Antibody substitutions against a phage gp6-like head-tail connector protein

The target, a bacterial phage gp6-like head-tail connector protein: MYITLEQAKKHLLVDEDFRADDMYILDLIAVAEDSVSKHLDIALDELEVGGTLPPAIIHAMLLMIGNLYANREPVSYGTVVKIPYSYEYLIGLYRKYTIK

The starting antibody Fv, with heavy and light variable domains: VH: DVQLQESGPSLVKPSQTLSLTCSVTGDSITSDEWSWIRKFPGNRLEYMGYVDYSGKAEYNPSLKSRISITRDTSKNQYYLDLNSVTTEDTATYYCANYYGDYWGQGTLVTVSA VL: DIVLTQSPATLSVTPGNSVSLSCRASQSISYGLHWYQQKSHESPRLLIKYADEPESGIPSRFRGRGRGTRFRLSINSVETEDFGMYFCQQISGSPYTFGGGTKLEIK

The predicted pose of the binder on its target:
């Protein structure tokens, strides 16, 4: 995974030894990965630079994880979630200019 | 420094209750969640259930009519009771924390007439 | 119950060579997979948690990857102490089932 559980916990201000939310946070990481891939219509491994993703993409994923964790909303296909404008800006830097 | 040790009988007769104790040292039993896992002859592992931070248990549905997992915070121990055993319950029984970081050494329990 | 299928059942390897072990889940489990090593007469030892995070003190030659239904454990340059059983466990949904195991043995 492109964001480790440790990185996500640091962003969320969750102690490393608090493990009760680990699977939930891992599910949010997976949602962020899928959301970026779907928004950009690209497999994430095609965005890799040196085995990781561009910093803007990483930060956009962390913003999504933080928003979802703070609200504890269920995440599923088709769920409408209010996303920070900064997320849309960062993803937009990598968006292909094609009609979808 | 967290250590787990299983204790209990190595031989149990069919139809009896198998009762095991896991003794935890190096940390408080209330700071984690605690599991029982067994390994059958032939290297098949089965997750039996666990007891959570609050003392509430969750069981493998295949066992839930026969299994009880409880804890005693004053003794820093948790327990497995498996009722109405048969020879199919012969296995090595392990205690472990919920997250799989710590395991006991395992105890072989044979169910035989 | 979520079924985990490990393959191959037995893997013979000469020390120094690299191997890859497979675990497949009957439904998506996200990153909810652990890998264990169990040597003869020992308790299981957690190697990799959450599909790709090494447990503390695990040699760097062990690497996990995967998400969803397909998972792999890689061992680069197998050492003699690595021989034994390897099990995957899913932790996505109770009961937290185990795979049938892969035996890693000397060729």
């Amino acid at each position: 995974m492109y964001i480790t559980l440790e990185q996500a916990k640091k962003h969320l201000l969750v102690d490393e030894d608090f493990r009760a939310d680990d699977m939930y946070i891992l599910d949010l990481i997976a949602v962020a990965e899928d959301s970026v891939s779907k928004h950009l219509d690209i497999a994430l491994d095609e965005l890799e630079v040196g085995g990781t993703l561009p910093p803007a993409i990483i930060h956009a994923m962390l913003l999504m994880i933080g928003n979802l964790y703070a609200n504890r909303e269920p995440v599923s296909y088709g769920t409408v979630v209010k996303i920070p404008y900064s997320y849309e800006y960062l993803i937009g830097l990598y968006r292909k200019y094609t009609i979808k | 420094d967290v250590q787990l040790q299983e204790s209990g009988p190595s031989l149990v007769k069919p139809s009896q209750t198998l009762s095991l104790t896991c003794s935890v040292t190096g940390d408080s039993i209330t700071s984690d969640e605690w599991s029982w896992i067994r390994k059958f002859p032939g290297n098949r592992l089965e997750y039996m259930g666990y007891v959570d931070y609050s003392g509430k248990a969750e069981y493998n549905p295949s066992l839930k009519s026969r299994i009880s997992i409880t804890r005693d915070t004053s003794k820093n121990q948790y327990y497995l009771d498996l009722n109405s055993v048969t020879t199919e319950d012969t296995a090595t029984y392990y205690c472990a924390n919920y997250y799989g970081d710590y395991w006991g050494q395992g105890t072989l329990v044979t169910v035989s007439a | 119950d979520i079924v985990l299928t490990q393959s191959p059942a037995t893997l013979s390897v000469t020390p120094g060579n690299s191997v890859s072990l497979s675990c497949r889940a009957s439904q998506s489990i996200s990153y909810g997979l652990h890998w264990y090593q169990q040597k003869s007469h020992e308790s299981p030892r957690l190697l990799i948690k959450y599909a790709d995070e090494p447990e503390s003190g695990i040699p760097s030659r062990f690497r996990g990857r995967g998400r969803g239904t397909r998972f792999r454990l890689s061992i680069n340059s197998v050492e003699t102490e690595d021989f034994g059983m390897y099990f995957c466990q899913q932790i996505s949904g109770s009961p937290y089932t185990f795979g049938g195991g892969t035996k890693l043995e000397i060729k």

Numbering runs sequentially along each chain rather than by an antibody scheme. The target site is mostly helical, with nonpolar Leu5, Met23, Leu26, Ile29 and Ala30 among acidic Asp22, Asp27, Glu33 and Asp34 and basic Arg19. Target loops add Met1, Thr4 and Asp17. At the start, the heavy chain meets target Arg19, while the light chain covers most of the site.

Every effect described here rests on a computer model's assessment of a predicted interface, so neither structures nor outcomes are measured. Each candidate is built from, and compared with, the best design so far, called the parent sequence.

1. Problem: What follows from combining heavy Y99Q and D101F in CDR-H3 with light Y31S in CDR-L1 and S92N in CDR-L3? Solution: The candidate comes out far behind in the prediction. It cannot be placed reliably on the target, so its contacts are unknown. The substitutions remove heavy Tyr99 and Asp101, which engage target Arg19, and light Tyr31, which lies against target Met1, Ala30 and Glu33. Any of these losses could matter.

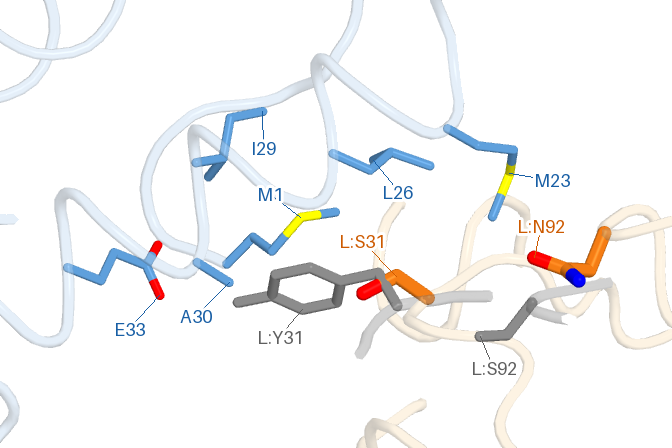
Light Y31S and S92N are shown with target Met1, Met23, Ala30 and Glu33, with old side chains gray, new ones orange and target residues blue. Only one of the repeated predictions is pictured each time, with dashes for its possible hydrogen bonds; the text counts only contacts that most of the models share.

2. Problem: How does light S30T, in CDR-L1, fare? Solution: It is predicted to improve binding and joins the parent sequence. Serine only grazes target Leu26, Asp27 and Ala30, whereas threonine hydrogen-bonds to Asp27 and rests against Ala30. Light Arg67 also gains a hydrogen bond to the target Ala30 backbone. The added methyl probably supplies packing while helping to orient the hydroxyl.

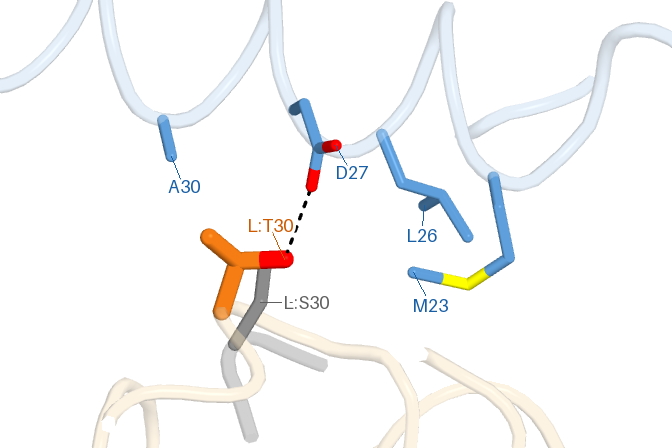
Light S30T is shown with target Met23, Leu26, Asp27 and Ala30.

3. Problem: What does a positive charge in CDR-L3, through light S92R, do? Solution: Predicted binding is essentially unchanged, and the parent sequence stays. Serine skims target Met23, while arginine forms a salt bridge with target Asp27. However, light Tyr50 loses its packing against target Met23, which may offset the new ion pair.

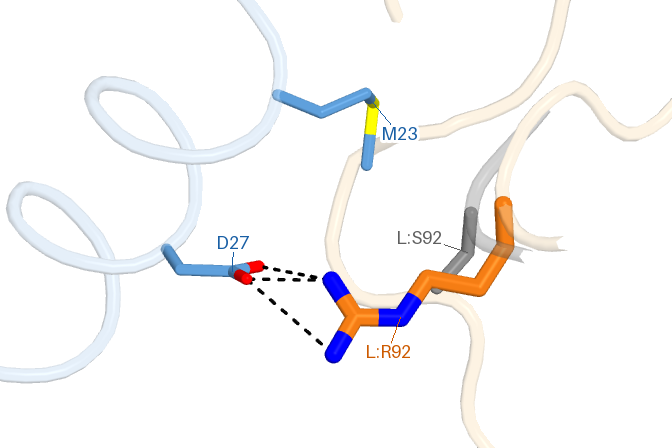
Light S92R appears beside target Met23 and Asp27.

4. Problem: What if heavy D101E accompanies light I91V, S92Y and S94K in CDR-L3? Solution: The modelled interaction gets weaker. Light Tyr92 hydrogen-bonds to target Asp27, but the shorter light Val91 scarcely reaches target Met23, and light Lys94 makes no lasting contact. The antibody shifts, and heavy Asp32 and Glu33 replace heavy residue 101 as partners of target Arg19. Hydrogen bonds from light Thr30 to target Asp27 and light Tyr50 to target Asp22 disappear, so the rearrangement seems to cost more than it returns.

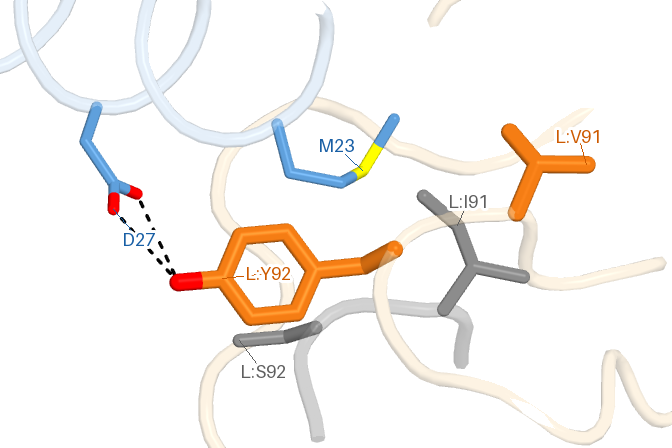
Light S92Y and I91V are drawn with target Met23 and Asp27.

5. Problem: How do heavy E33L in CDR-H1, heavy Y53R in CDR-H2, light D52E in CDR-L2 and light S92Y perform together? Solution: The prediction puts them level with the parent sequence, and none is kept. Neither heavy position engages the target steadily, and light Tyr92 only brushes it. Light Glu52 preserves aspartate's packing and backbone hydrogen bond at target Met1, though light Glu53 loses its packing there.

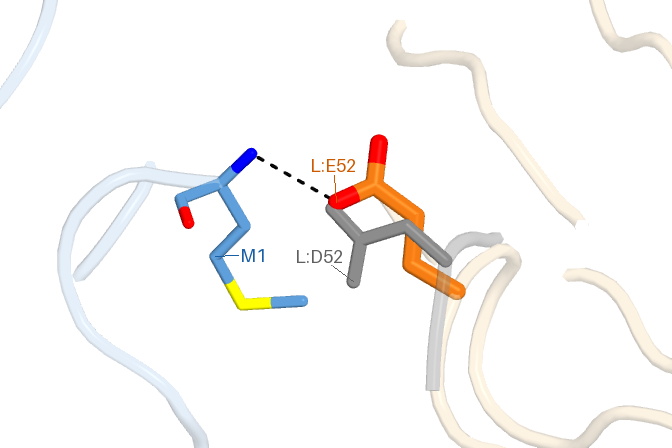
Light D52E is shown next to target Met1.

6. Problem: What is the effect of heavy Y99Q alone? Solution: It is predicted to impair binding. Glutamine still lies against target Arg19 and even adds a hydrogen bond, but the salt bridge from heavy Asp101 to that arginine is lost, as is some packing by light Thr30 and Tyr50. New contacts with target Asp17 and Thr4 apparently do not compensate. The aromatic ring may hold the arginine in place better than a flexible amide.

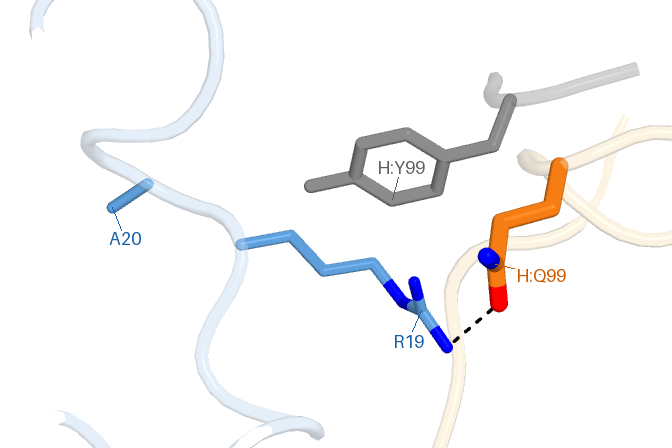
Heavy Y99Q appears with target Arg19 and Ala20.

7. Problem: Where does heavy Y53R, on its own in CDR-H2, leave the design? Solution: The modelled interaction is about as strong as before, and the substitution is not retained. Neither tyrosine nor arginine holds a steady contact with the target, which probably explains why such different side chains are interchangeable here.

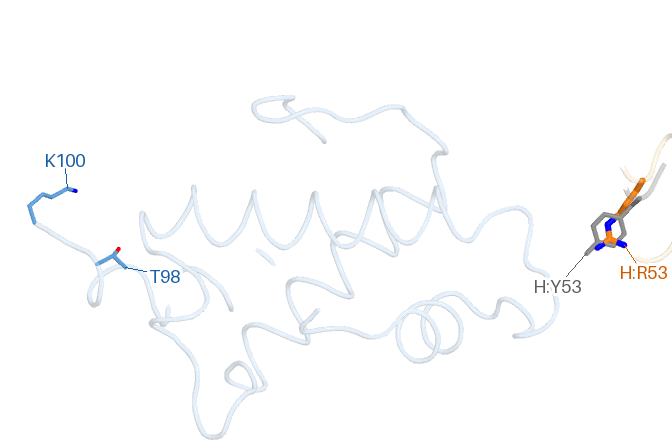
Heavy Y53R is drawn with target Thr98 and Lys100.

8. Problem: What happens with heavy Y53K and, in CDR-L2, light Y50E? Solution: This pair falls behind in the prediction. Light Tyr50 sits against target Leu5, Asp22, Met23 and Leu26 and hydrogen-bonds to Asp22. Glutamate keeps only the leucine contacts, and light Glu53 and Ile91 also lose contacts. Heavy Lys53 merely grazes target Asp17. A carboxylate among nonpolar and acidic residues is the likelier cause, although Y50E is not tested alone.

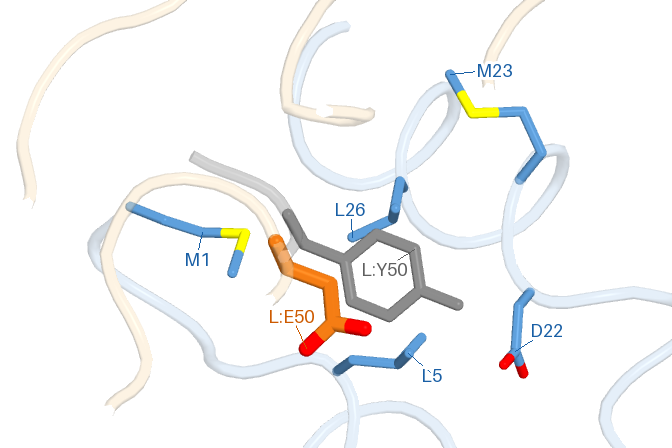
Light Y50E is shown among target Leu5, Asp22, Met23 and Leu26.

9. Problem: How does a candidate with heavy Y50Q in CDR-H2, heavy Y99R, and light D52A and I91L compare? Solution: Predicted binding weakens. Heavy Arg99 hydrogen-bonds to the target Glu16 backbone but brings positive charge near target Lys9 and Arg19, and the latter's salt bridge passes from heavy Asp101 to heavy Asp32. Light Ala52 gives up the hydrogen bond to target Met1, light Leu91 hardly reaches target Met23, and heavy residue 50 remains uninvolved. Repulsion and lost contacts may both contribute.

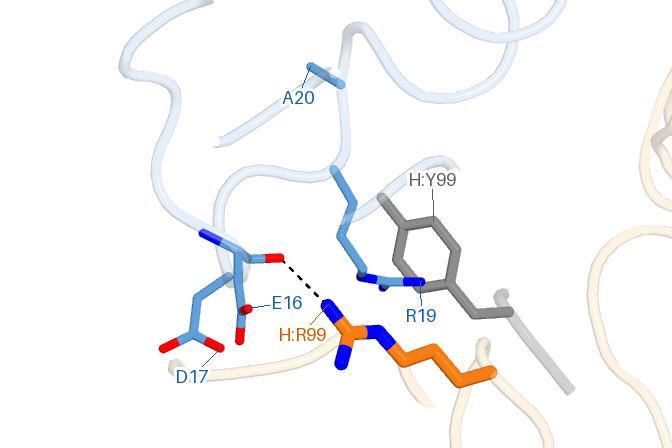
Heavy Y99R appears with target Glu16, Asp17, Arg19 and Ala20.

10. Problem: What results from heavy E33D and D101E together with light S92R and P95I in CDR-L3? Solution: The candidate comes out ahead in the prediction, and all four substitutions enter the parent sequence. Light Arg92 now both lies along target Met23 and pairs with target Asp27. Heavy Asp32 takes over the salt bridge to target Arg19 from heavy residue 101, heavy Tyr99 hydrogen-bonds to target Asp22, and light Thr30 settles against target Asp27, although light Tyr50 loses some packing. Heavy Asp33 and light Ile95 have no stable target contacts but might alter loop shape. Since S92R alone is neutral, the gain seems to need at least one of its companions.

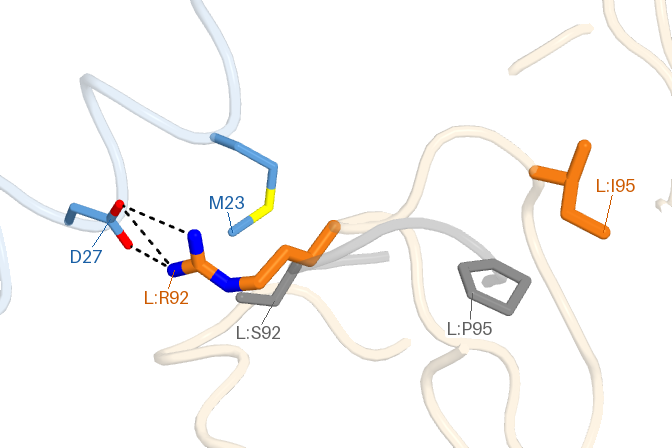
Light S92R and P95I are shown with target Met23 and Asp27.

11. Problem: What do heavy Y53R and, in CDR-H3, heavy Y98R do together? Solution: The modelled interaction gets stronger, and both are carried forward. The contacts do not explain why. Heavy Arg53 only brushes target Asp17, and heavy Arg98 gives up tyrosine's packing against target Arg19. The heavy Asp32 salt bridge and heavy Tyr99 hydrogen bond also vanish. In the resulting parent sequence, target Arg19 pairs with heavy Glu101.

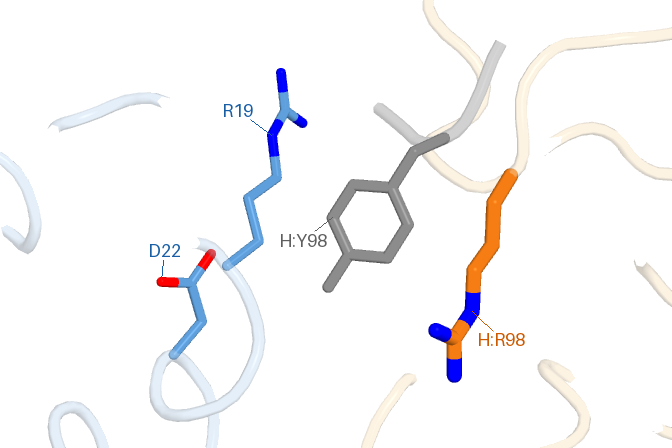
Heavy Y98R is drawn with target Arg19 and Asp22.

12. Problem: How do the conservative substitutions heavy T30S in CDR-H1, heavy E101D, and light D52E and I91V fare? Solution: Together they are predicted to impair binding. The substituted positions change little: heavy Ser30 stays uninvolved, heavy Asp101 pairs with target Arg19, light Glu52 holds target Met1, and light Val91 loses only a faint contact with target Leu26. Elsewhere, light Tyr50 regains contacts, but light Thr30 and Tyr31 stop packing against target Ala30. That loosening of CDR-L1 may account for the result.

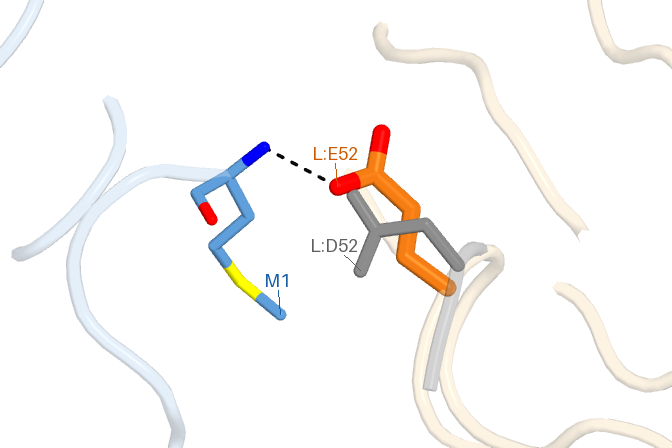
Light D52E appears beside target Met1.

13. Problem: What if heavy Y99D and E101Y exchange the places of ring and acid in CDR-H3? Solution: The prediction puts this candidate behind the parent sequence. Heavy Asp99 keeps the packing against target Arg19 and forms a salt bridge with it, but heavy Tyr101 finds no steady partner. The arginine seems better served by a ring at position 99 plus a nearby acid than by an acid alone.

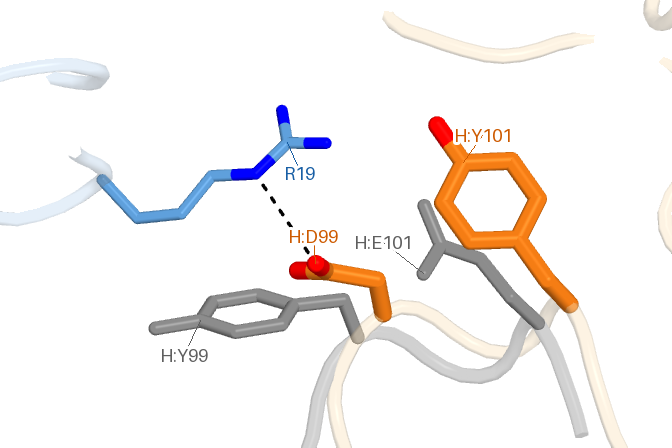
Heavy Y99D and E101Y are shown with target Arg19.

14. Problem: What does an aromatic side chain in CDR-L1, through light G32Y, do? Solution: The modelled interaction gets much weaker. Glycine lies just within reach of target Met23 and Leu26, and with tyrosine no dependable bound arrangement emerges. There may be too little room for a ring between the loop and the target helix.

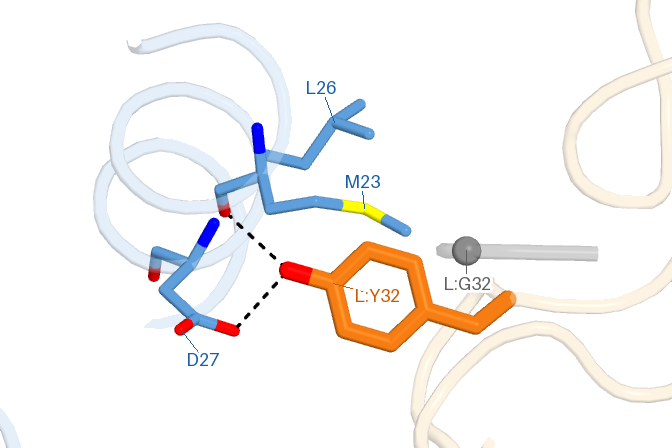
Light G32Y is drawn with target Met23, Leu26 and Asp27.

15. Problem: How does the smaller, acidic substitution light G32D compare with the parent sequence? Solution: It is predicted to impair binding severely, again leaving the antibody's placement uncertain. Two very different side chains giving the same result suggests that glycine itself matters, either by permitting a close approach to target Met23 and Leu26 or by allowing a particular backbone shape.

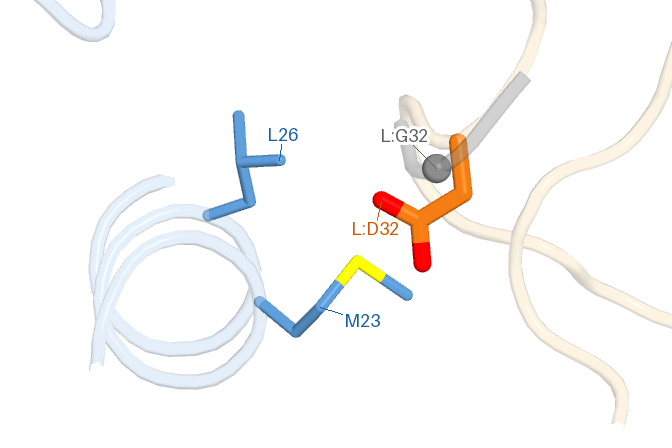
Light G32D appears with target Met23 and Leu26.

16. Problem: What follows from light Y50F in CDR-L2 and light R92M in CDR-L3? Solution: The candidate lands far behind in the prediction. Light Phe50 still rests against target Leu5 and Leu26, and light Met92 against target Met23. Target Asp27, however, loses both its salt bridge and its packing with light Thr30. Nonpolar contact alone appears insufficient, though the cost of the missing charge cannot be separated from that of the missing hydroxyl.

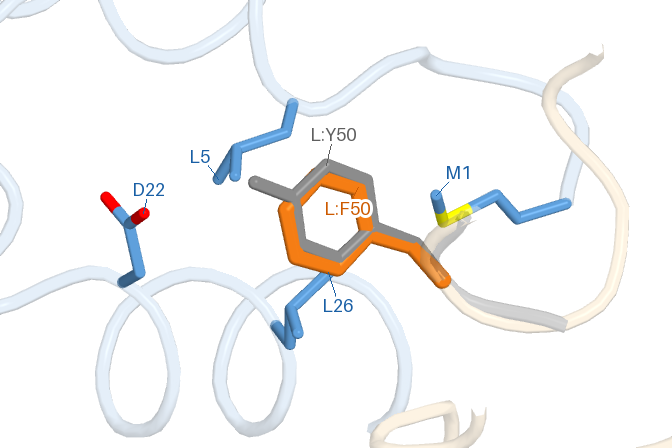
Light Y50F is shown with target Met1, Leu5, Asp22 and Leu26.

17. Problem: What is the effect of light I91R in CDR-L3? Solution: Modelled binding gets weaker. Isoleucine lightly contacts target Met23 and Leu26, whereas arginine grazes only Met23 and finds no salt bridge on the target. Light Tyr50 recovers its hydrogen bond to target Asp22, but an unpaired charge beside this nonpolar patch probably costs more.

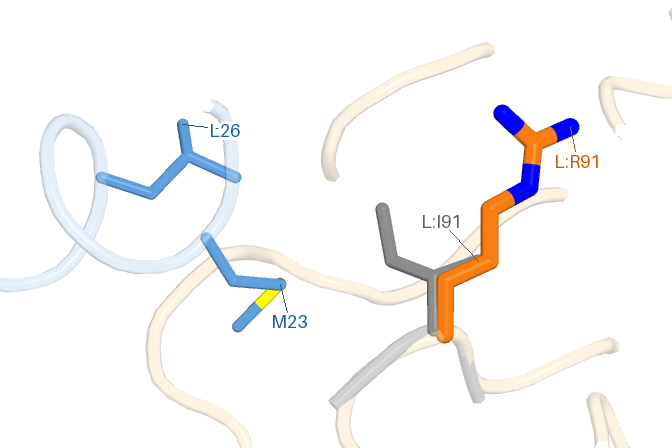
Light I91R is drawn with target Met23 and Leu26.

The best design is candidate 11, which comes out far ahead of the start in the prediction and has a confidently modelled interface. It carries heavy E33D, Y53R, Y98R and D101E, and light S30T, S92R and P95I.

Its sequence: VH: DVQLQESGPSLVKPSQTLSLTCSVTGDSITSDDWSWIRKFPGNRLEYMGYVDRSGKAEYNPSLKSRISITRDTSKNQYYLDLNSVTTEDTATYYCANRYGEYWGQGTLVTVSA VL: DIVLTQSPATLSVTPGNSVSLSCRASQSITYGLHWYQQKSHESPRLLIKYADEPESGIPSRFRGRGRGTRFRLSINSVETEDFGMYFCQQIRGSIYTFGGGTKLEIK

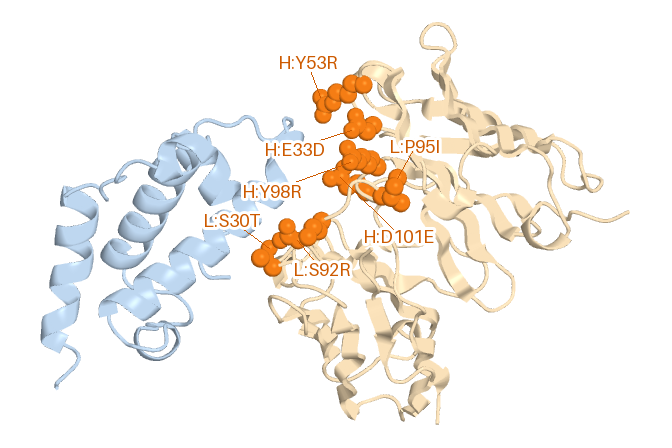
The whole final complex is shown with the target pale blue, the binder pale orange and side chains that differ from the start as orange spheres.

The predictions favor a light chain that combines packing with polar partners for the target's acids. Light Thr30, the only substitution that helps when tested alone, and light Arg92 converge on target Asp27 while resting against target Ala30 and Met23, respectively. Light Tyr31 spans target Met1, Leu26 and Ala30 and hydrogen-bonds to target Glu33, and light Tyr50 covers target Leu5 and Leu26. Light Asp52 holds the target Met1 backbone, and light framework Arg67, never varied, pairs with target Glu33 and Asp34. On the heavy chain, the favored arrangement for target Arg19 is tyrosine at position 99 with an acid nearby, here Glu101.

The predictions disfavor replacing light Gly32 with a bulky or acidic residue, removing the ring at heavy 99, and putting arginine at light 91. Candidates that replace light Tyr50 or Arg92 also fall behind, though always alongside another substitution. A new hydrogen bond or salt bridge does not ensure better predicted binding, particularly when existing contacts loosen as it forms.